Varying a nanobody against a Photobacterium aminopeptidase

The site considered here, on an aminopeptidase from Photobacterium, sets aromatic side chains among acidic, basic and neutral polar ones on a largely helical surface. A binder has to cover the oily rings without stripping water from nearby charges and leaving them unpaired. The binder here is a 119-residue nanobody (VHH).

The target sequence, possibly one domain of the enzyme: MTAASETHFGVRELDNEQGCLHLQTPDFDYDSFADVAQALVTVLGASVVEKEANADLHIWLIDFEGCRMMLKGEHYSAAMWLELLSRDDSDTLAFLASWLNKLTQ

The starting nanobody: EVQLVESGGGVVQPGGSLRLSCAASGFTFDDYHFSWVRQAPGKGPEWVSWINDRSNKTFYADSVKGRFTISRDNSKNTLYLQMNSLRPEDTALYYCATDYPDRGGEESSSQGTLVTVSS

The predicted pose of the binder on its target:
Amino acid sequence: MTAASETHFGVRELDNEQGCLHLQTPDFDYDSFADVAQALVTVLGASVVEKEANADLHIWLIDFEGCRMMLKGEHYSAAMWLELLSRDDSDTLAFLASWLNKLTQ
Amino acid sequence: EVQLVESGGGVVQPGGSLRLSCAASGFTFDDYHFSWVRQAPGKGPEWVSWINDRSNKTFYADSVKGRFTISRDNSKNTLYLQMNSLRPEDTALYYCATDYPDRGGEESSSQGTLVTVSS
């Protein structure tokens, strides 16, 4: 029955104007962000290109089907979202929202 | 009211082909992205394919790439999935669905049509 994480990942909001997909995820803190983010990347079939972090924010550059975007996590609010690098890729974000929303059913 | 009604399922031998249709009503078809989703017996739903509102962007699950083709005919408010080179592992209930979270309406999906691939 269990796909690894689809019941733990969902869509909070797709903001087409800002090019952001805000996610529903398991809780995380600064140290556990990486485990949650890796689980999401695995569910999407994406790959991690680069990882950065500062005191308040994790930023991973990921690649999905040739589309690069940022996976960001703000640890004090446990907020996680995908953010486009190019507005030409807005359909990819819409697709990911549709995919995650359908699988949480 | 949004309605999605699919058809075209059935029993085929491995290597065979089927074409699924999903007829839509109750909304402006041209404004929506669509997907095909399948659910094999005893498993969770699996996304199969997706097409945007203008038919110029599609995505396919790796398991079906090269074998399945999603398309739409906006003049008939109909979504299609052409399935070629079918395999036993493609056996599932197939249904179509609209995007929901950002359009302000309810998510809508069809009831599903069974595709069985067996010799």

Residues are numbered sequentially along each chain, without an antibody numbering scheme. All structures and outcomes are computed from predicted interfaces, and none is measured.

At the start, binder Trp47, Trp50 and Phe59 surround target Phe95. Binder Asn52 and Asp99 hydrogen-bond to target Asp91 and Ser98 respectively, while binder Lys65 and Glu107 form salt bridges with target Glu65 and Lys102. Binder Asp62 lies near the like charge of target Glu65. Each step mutates the best design so far, called the incumbent, and is compared with it.

Step 1. The pair p.Tyr100Asn/p.Gly105Arg, in the nanobody's third binding loop (CDR3), is predicted to be advantageous. Position 100 has no stable target contact before or after, and the new Arg105 only grazes target Asn101. Elsewhere, the backbone of binder Pro101 gains a hydrogen bond to target Asn16, binder Gly104 bonds backbone to backbone with target Ser98, and binder Asn52 settles against target Asp91. The benefit may come from a repositioned loop, though neither mutation can be credited alone. Both are carried forward.

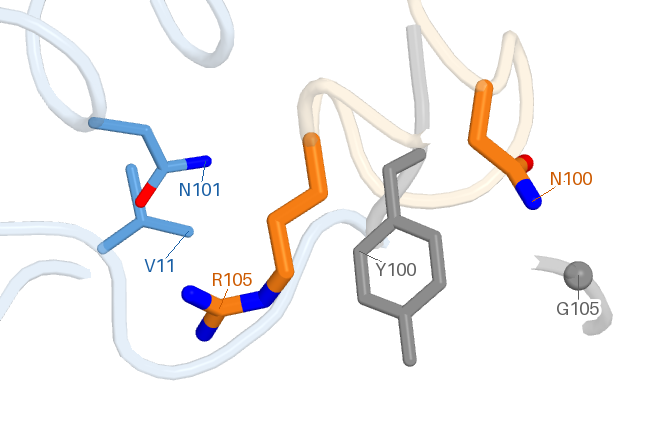
The p.Tyr100Asn/p.Gly105Arg mutations near target Val11 and Asn101, with the old binder laid onto the new pose, old side chains in gray, new ones in orange and target residues in blue. Here and below, any dashes link polar atoms that lie close in one sampled model; the text counts only contacts that most of the models share.

Step 2. With p.Trp50Pro, computed binding falls sharply. Binder Trp50, at the edge of CDR2, lies against target Asp91, Ala94 and Phe95, whereas the variant cannot be placed reliably. Proline removes a broad aromatic surface and a backbone hydrogen-bond donor, so both the packing and the local strand may suffer. The incumbent stays.

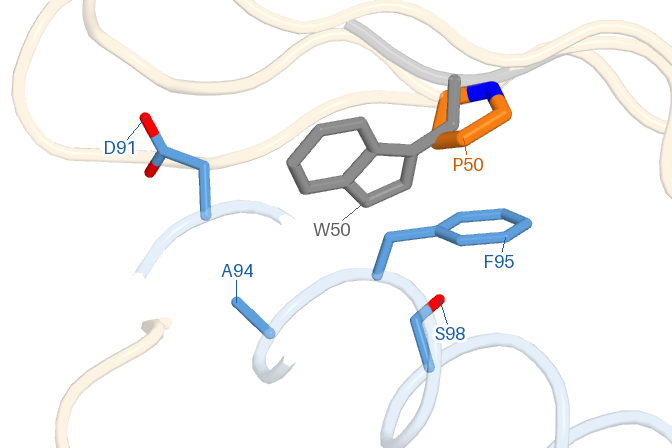
The p.Trp50Pro variant laid onto the earlier pose, beside target Asp91, Ala94, Phe95 and Ser98.

Step 3. The combination p.Trp50Tyr/p.Asn56His ranks far lower and is dropped. Binder Asn56, in CDR2, only brushes target Asp91, so the well-packed Trp50 seems the more costly loss. Tyrosine is aromatic but covers less area than tryptophan. With two mutations and no trustworthy pose, that explanation remains tentative.

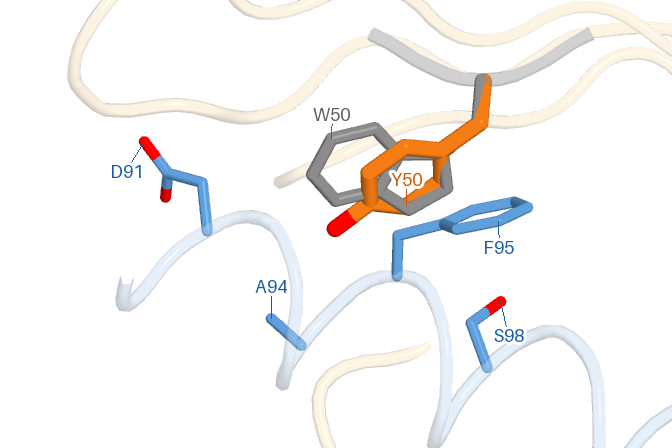
The p.Trp50Tyr mutation overlaid on the earlier pose, with target Asp91, Ala94, Phe95 and Ser98.

Step 4. The mutation p.Phe59Thr is predicted to be damaging. Binder Phe59, on the strand after CDR2, nestles against target Phe64, Glu65, Thr92 and Phe95. The variant's placement is uncertain, but a small, polar threonine probably cannot fill the space beside two target rings. Phe59 is retained.

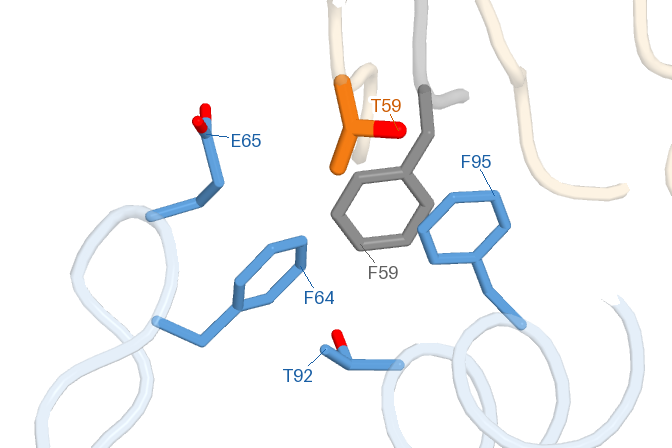
The p.Phe59Thr mutation among target Phe64, Glu65, Thr92 and Phe95.

Step 5. A nanobody carrying p.His33Lys/p.Phe59Ile is much less likely to bind, by the model. Binder His33, in CDR1, makes only glancing contact with target Asp91 and Ala94, and no dependable pose shows where the new side chains go. Isoleucine keeps position 59 hydrophobic but lacks a flat ring, so shape may matter there, although the lysine could also contribute. Neither is kept.

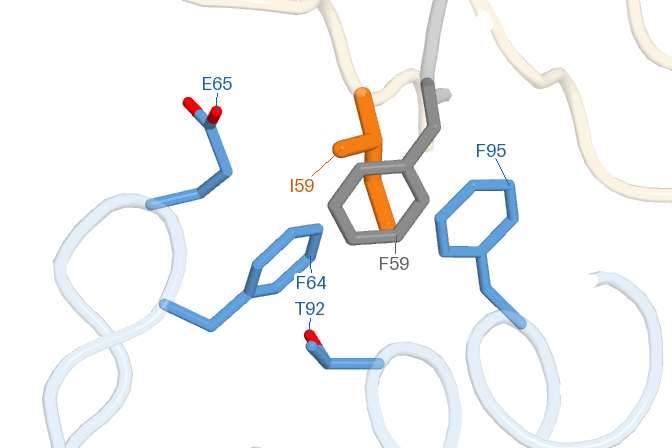
The p.Phe59Ile mutation with target Phe64, Glu65, Thr92 and Phe95.

Step 6. For p.Trp50Tyr/p.Asp102Phe, computed binding drops steeply, and the incumbent stands. Binder Asp102, in CDR3, just skims target Leu14 and Asn16, and the variant has no well-defined docking. Tyrosine at position 50 has now fared badly with two different partners, which suggests, without isolating it, that losing tryptophan's coverage of target Asp91, Ala94 and Phe95 is the shared cause.

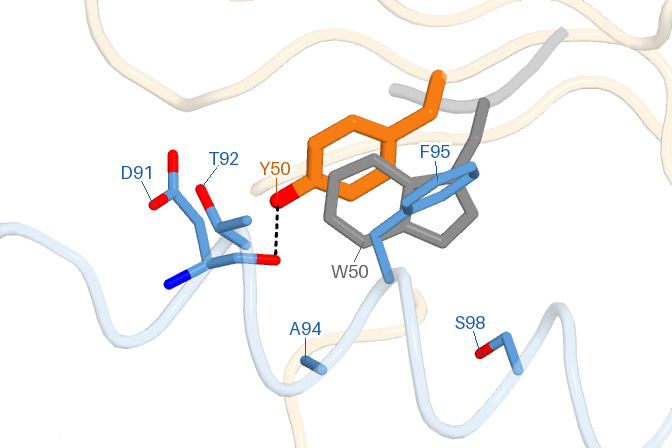
The p.Trp50Tyr mutation beside target Asp91, Thr92, Ala94, Phe95 and Ser98.

Step 7. Together, p.Phe59Thr/p.Glu106Asp are predicted to be severely damaging and are discarded. The ring at binder position 59 is again removed, and binder Glu106, which barely reaches target Lys102, is shortened. The loss exceeds that of step 4, so the aspartate may add a cost, but the pose is too uncertain to show how.

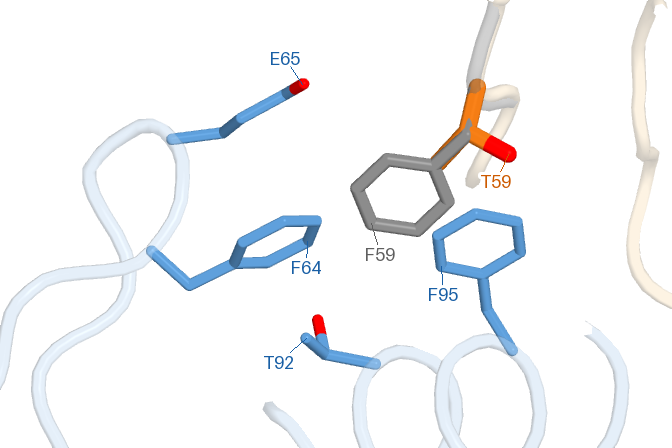
The p.Phe59Thr mutation laid onto the earlier pose, near target Phe64, Glu65, Thr92 and Phe95.

Step 8. With p.Ser55Gly, computed binding rises sharply. Neither residue at this CDR2 position holds a contact with the target, so direct contacts do not explain the gain. Elsewhere, binder Asp62 no longer sits close to target Glu65, and the backbone bond between binder Gly104 and target Ser98 disappears. Glycine allows backbone angles that other residues disfavor, and it may relax the turn so that the nanobody sits with less repulsion. This variant becomes the incumbent.

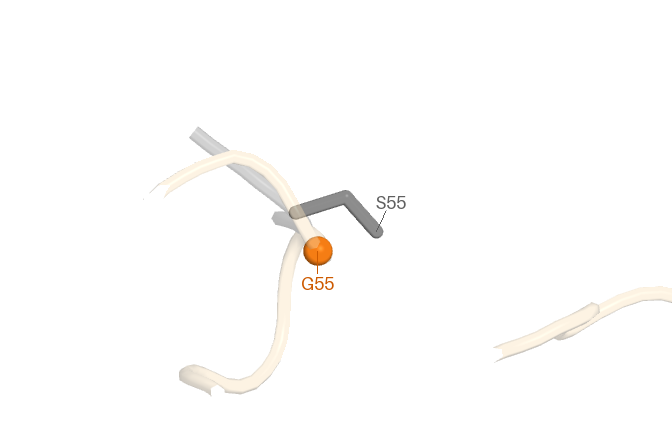
The p.Ser55Gly mutation, with no target residue near enough to be drawn.

Step 9. The CDR3 mutation p.Asp99Gly ranks far lower. In the incumbent, binder Asp99 hydrogen-bonds to target Ser98 and forms a salt bridge with target Lys102, and glycine does neither. Binder Val37 also loses its packing against that lysine, and binder Asp62 returns to the vicinity of target Glu65. The aspartate appears to anchor the loop to the target helix, and it stays.

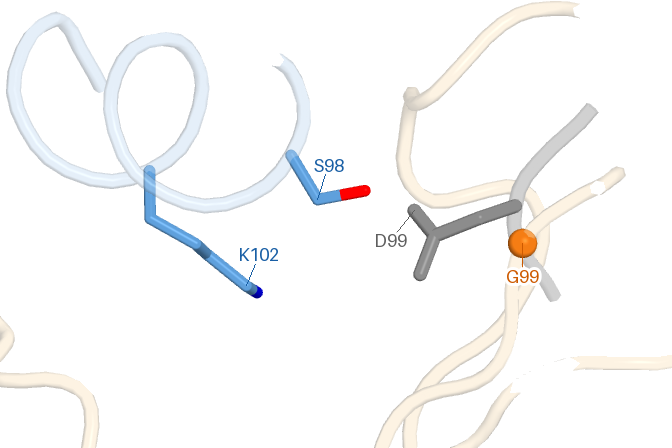
The p.Asp99Gly mutation next to target Ser98 and Lys102.

Step 10. By the model, p.Trp50Arg/p.Lys57Asn makes binding much less likely. Binder Lys57 only lightly touches target Asp91 and Thr92, and the variant finds no convincing pose. Arginine at position 50 could in principle pair with target Asp91, but it is probably a poor substitute for a broad ring against target Phe95. The two effects cannot be separated, and both mutations are dropped.

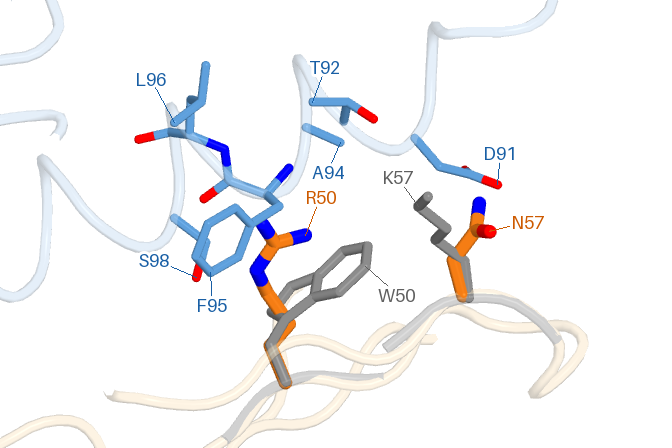
The p.Trp50Arg/p.Lys57Asn variant laid onto the earlier pose, with target residues including Asp91, Thr92, Ala94 and Phe95.

Step 11. The mutation p.Asn52Tyr is predicted to be highly damaging. Binder Asn52, in CDR2, both rests against target Asp91 and hydrogen-bonds to it. The variant cannot be positioned with confidence. Tyrosine can also donate a hydrogen bond, but its hydroxyl lies at the end of a bulky ring that probably overshoots this short gap. The incumbent is unchanged.

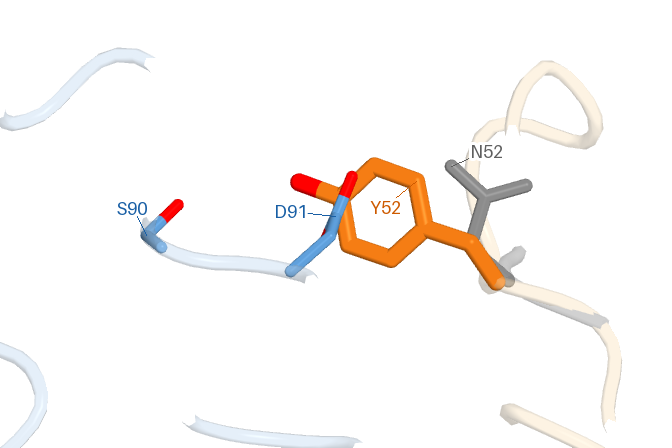
The p.Asn52Tyr variant overlaid on the earlier pose, beside target Ser90 and Asp91.

Step 12. After p.Arg54Lys, computed binding is about the same. Binder Arg54, in CDR2, forms a salt bridge with target Asp91, while lysine makes no lasting contact. The bridge seems to contribute little, perhaps because pairing these charges barely repays the cost of taking them from water. The incumbent keeps its arginine.

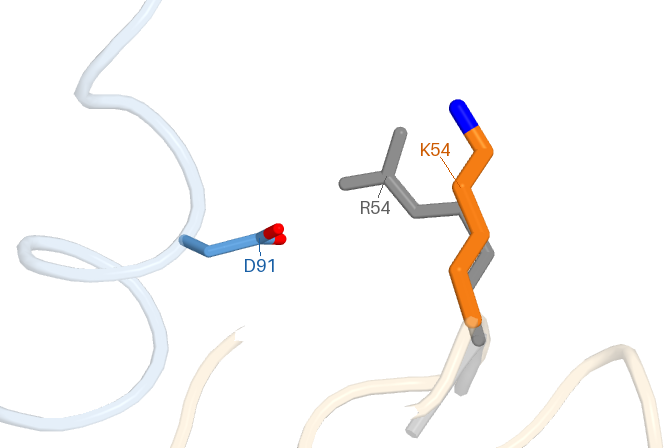
The p.Arg54Lys mutation near target Asp91.

Step 13. The pair p.Ser35Glu/p.Arg103Ile ranks higher. Binder Ser35, on the strand after CDR1, scarcely reaches target Ser98 and Lys102, whereas the longer glutamate forms a salt bridge with that lysine. In CDR3, Arg103 only grazes target Leu14 and Asn101, while Ile103 bonds to Asn101 through its backbone. Binder Arg105 now leans on Asn101 too, but target Lys102 loses its packing with binder Val37 and its bridge to binder Asp99. Either mutation could account for the net gain, and both enter the incumbent.

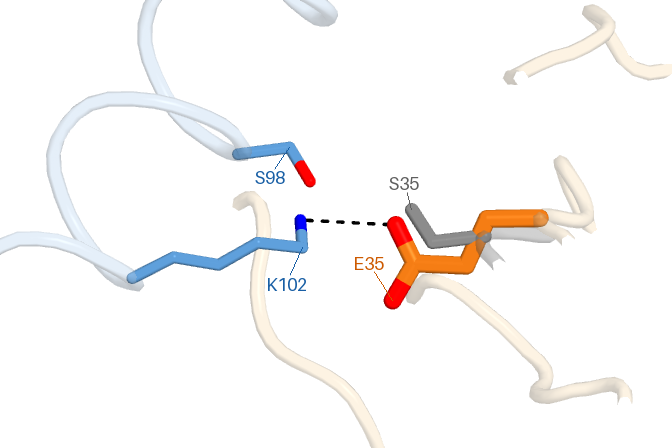
The p.Ser35Glu mutation with target Ser98 and Lys102.

Step 14. The CDR3 combination p.Ile103Thr/p.Arg105Leu is predicted to be tolerated, with no clear gain, and is not adopted. Threonine preserves the backbone hydrogen bond to target Asn101, a bond that needs no particular side chain. Leucine keeps arginine's packing against Asn101 but loses its hydrogen bond. Both positions appear to allow some variety.

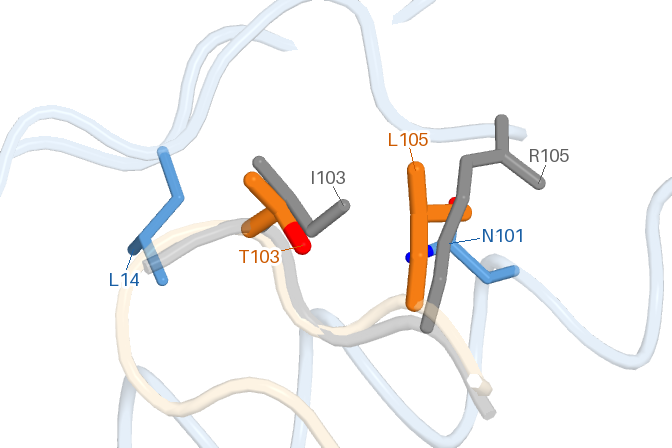
The p.Ile103Thr/p.Arg105Leu mutations beside target Leu14 and Asn101.

Step 15. A variant with p.Glu35Gln/p.Lys57Ser ranks about level with the incumbent, which stays. Glutamine replaces the salt bridge to target Lys102 with a hydrogen bond, and serine rests against target Asp91 as binder Lys57 does in the incumbent. Neither charge seems essential, at least when both are removed together.

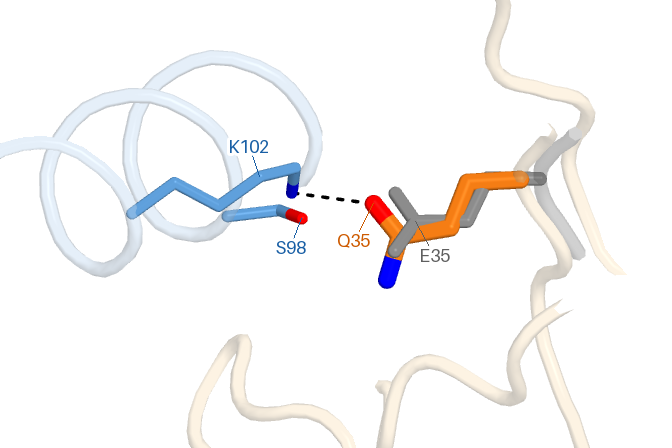
The p.Glu35Gln mutation near target Ser98 and Lys102.

Step 16. The reversion p.Glu35Ser leaves computed binding essentially unchanged. The salt bridge to target Lys102 gives way to faint contact with it and with target Ser98, and binder Ile103 loses its backbone bond to target Asn101. The gain in step 13 may therefore owe more to replacing binder Arg103 than to either bond, though the contacts do not show why. The incumbent retains Glu35.

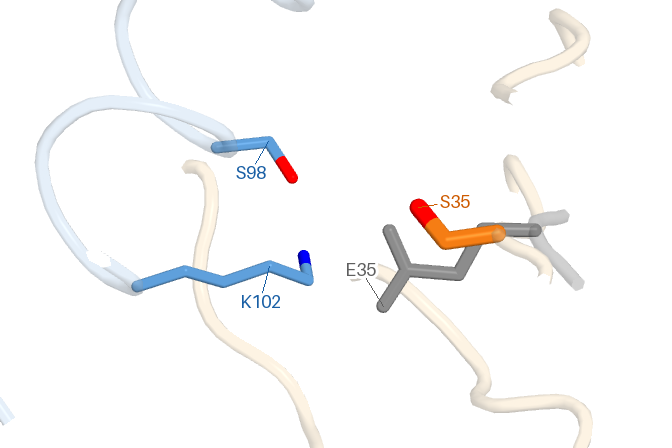
The p.Glu35Ser mutation alongside target Ser98 and Lys102.

Step 17. With p.Glu35Ser/p.Phe59Trp, computed binding goes down, and neither mutation is kept. Tryptophan still packs against target Phe64, Thr92 and Phe95, and it hydrogen-bonds to target Glu65. Serine gives up the bridge to target Lys102, which pairs with binder Glu106 instead. Binder Lys57 loses its packing against target Asp91, and binder Ile103 its bond to target Asn101. Since p.Glu35Ser alone is tolerated, the tryptophan is the likelier cause, perhaps because its larger ring shifts the nanobody.

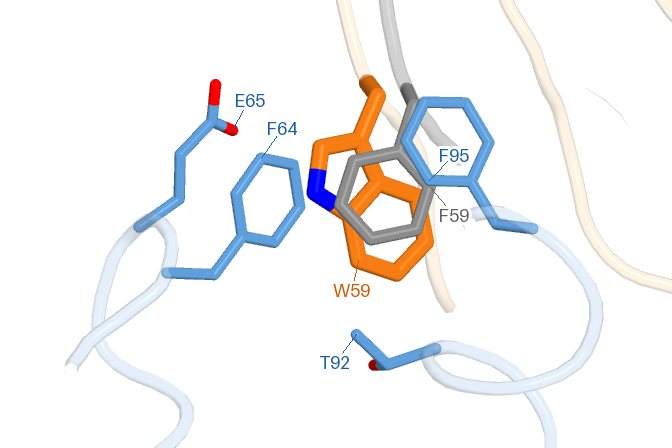
The p.Phe59Trp mutation among target Phe64, Glu65, Thr92 and Phe95.

The best design overall is the incumbent from step 13, carrying p.Ser35Glu/p.Ser55Gly/p.Tyr100Asn/p.Arg103Ile/p.Gly105Arg. It ranks far above the start, and its interface is predicted with confidence.

Its sequence: EVQLVESGGGVVQPGGSLRLSCAASGFTFDDYHFEWVRQAPGKGPEWVSWINDRGNKTFYADSVKGRFTISRDNSKNTLYLQMNSLRPEDTALYYCATDNPDIGREESSSQGTLVTVSS

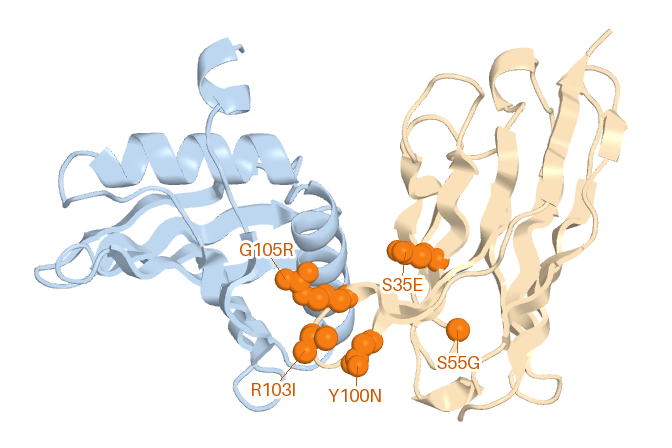
The whole final complex, with the target in pale blue, the binder in pale orange and the side chains that differ from the start as orange spheres.

Against this target, the predictions favor an aromatic cluster around target Phe95. Binder Trp50 and Phe59 appear to carry it, since every variant that replaces either ranks lower, even with another aromatic residue. Binder Trp47 completes the cluster and reaches target Trp99 and Lys102, although no step tests it. Beside the rings, the predictions favor short polar side chains, with binder Asn52 bonding to target Asp91 and binder Asp99 to target Ser98.

Glycine is favored at binder position 55, apparently for loop shape, and the best design's CDR3 offers backbone hydrogen bonds to target Asn16 and Asn101. Binder positions 35, 54, 57, 103 and 105 accept some variety, and the salt bridges from 35 and 54 look optional, while that from binder Lys65 to target Glu65 is untested. By the model, the changes to avoid are replacing the tryptophan at 50, shrinking or enlarging the ring at 59, placing a bulky ring at 52 and removing the side chain at 99.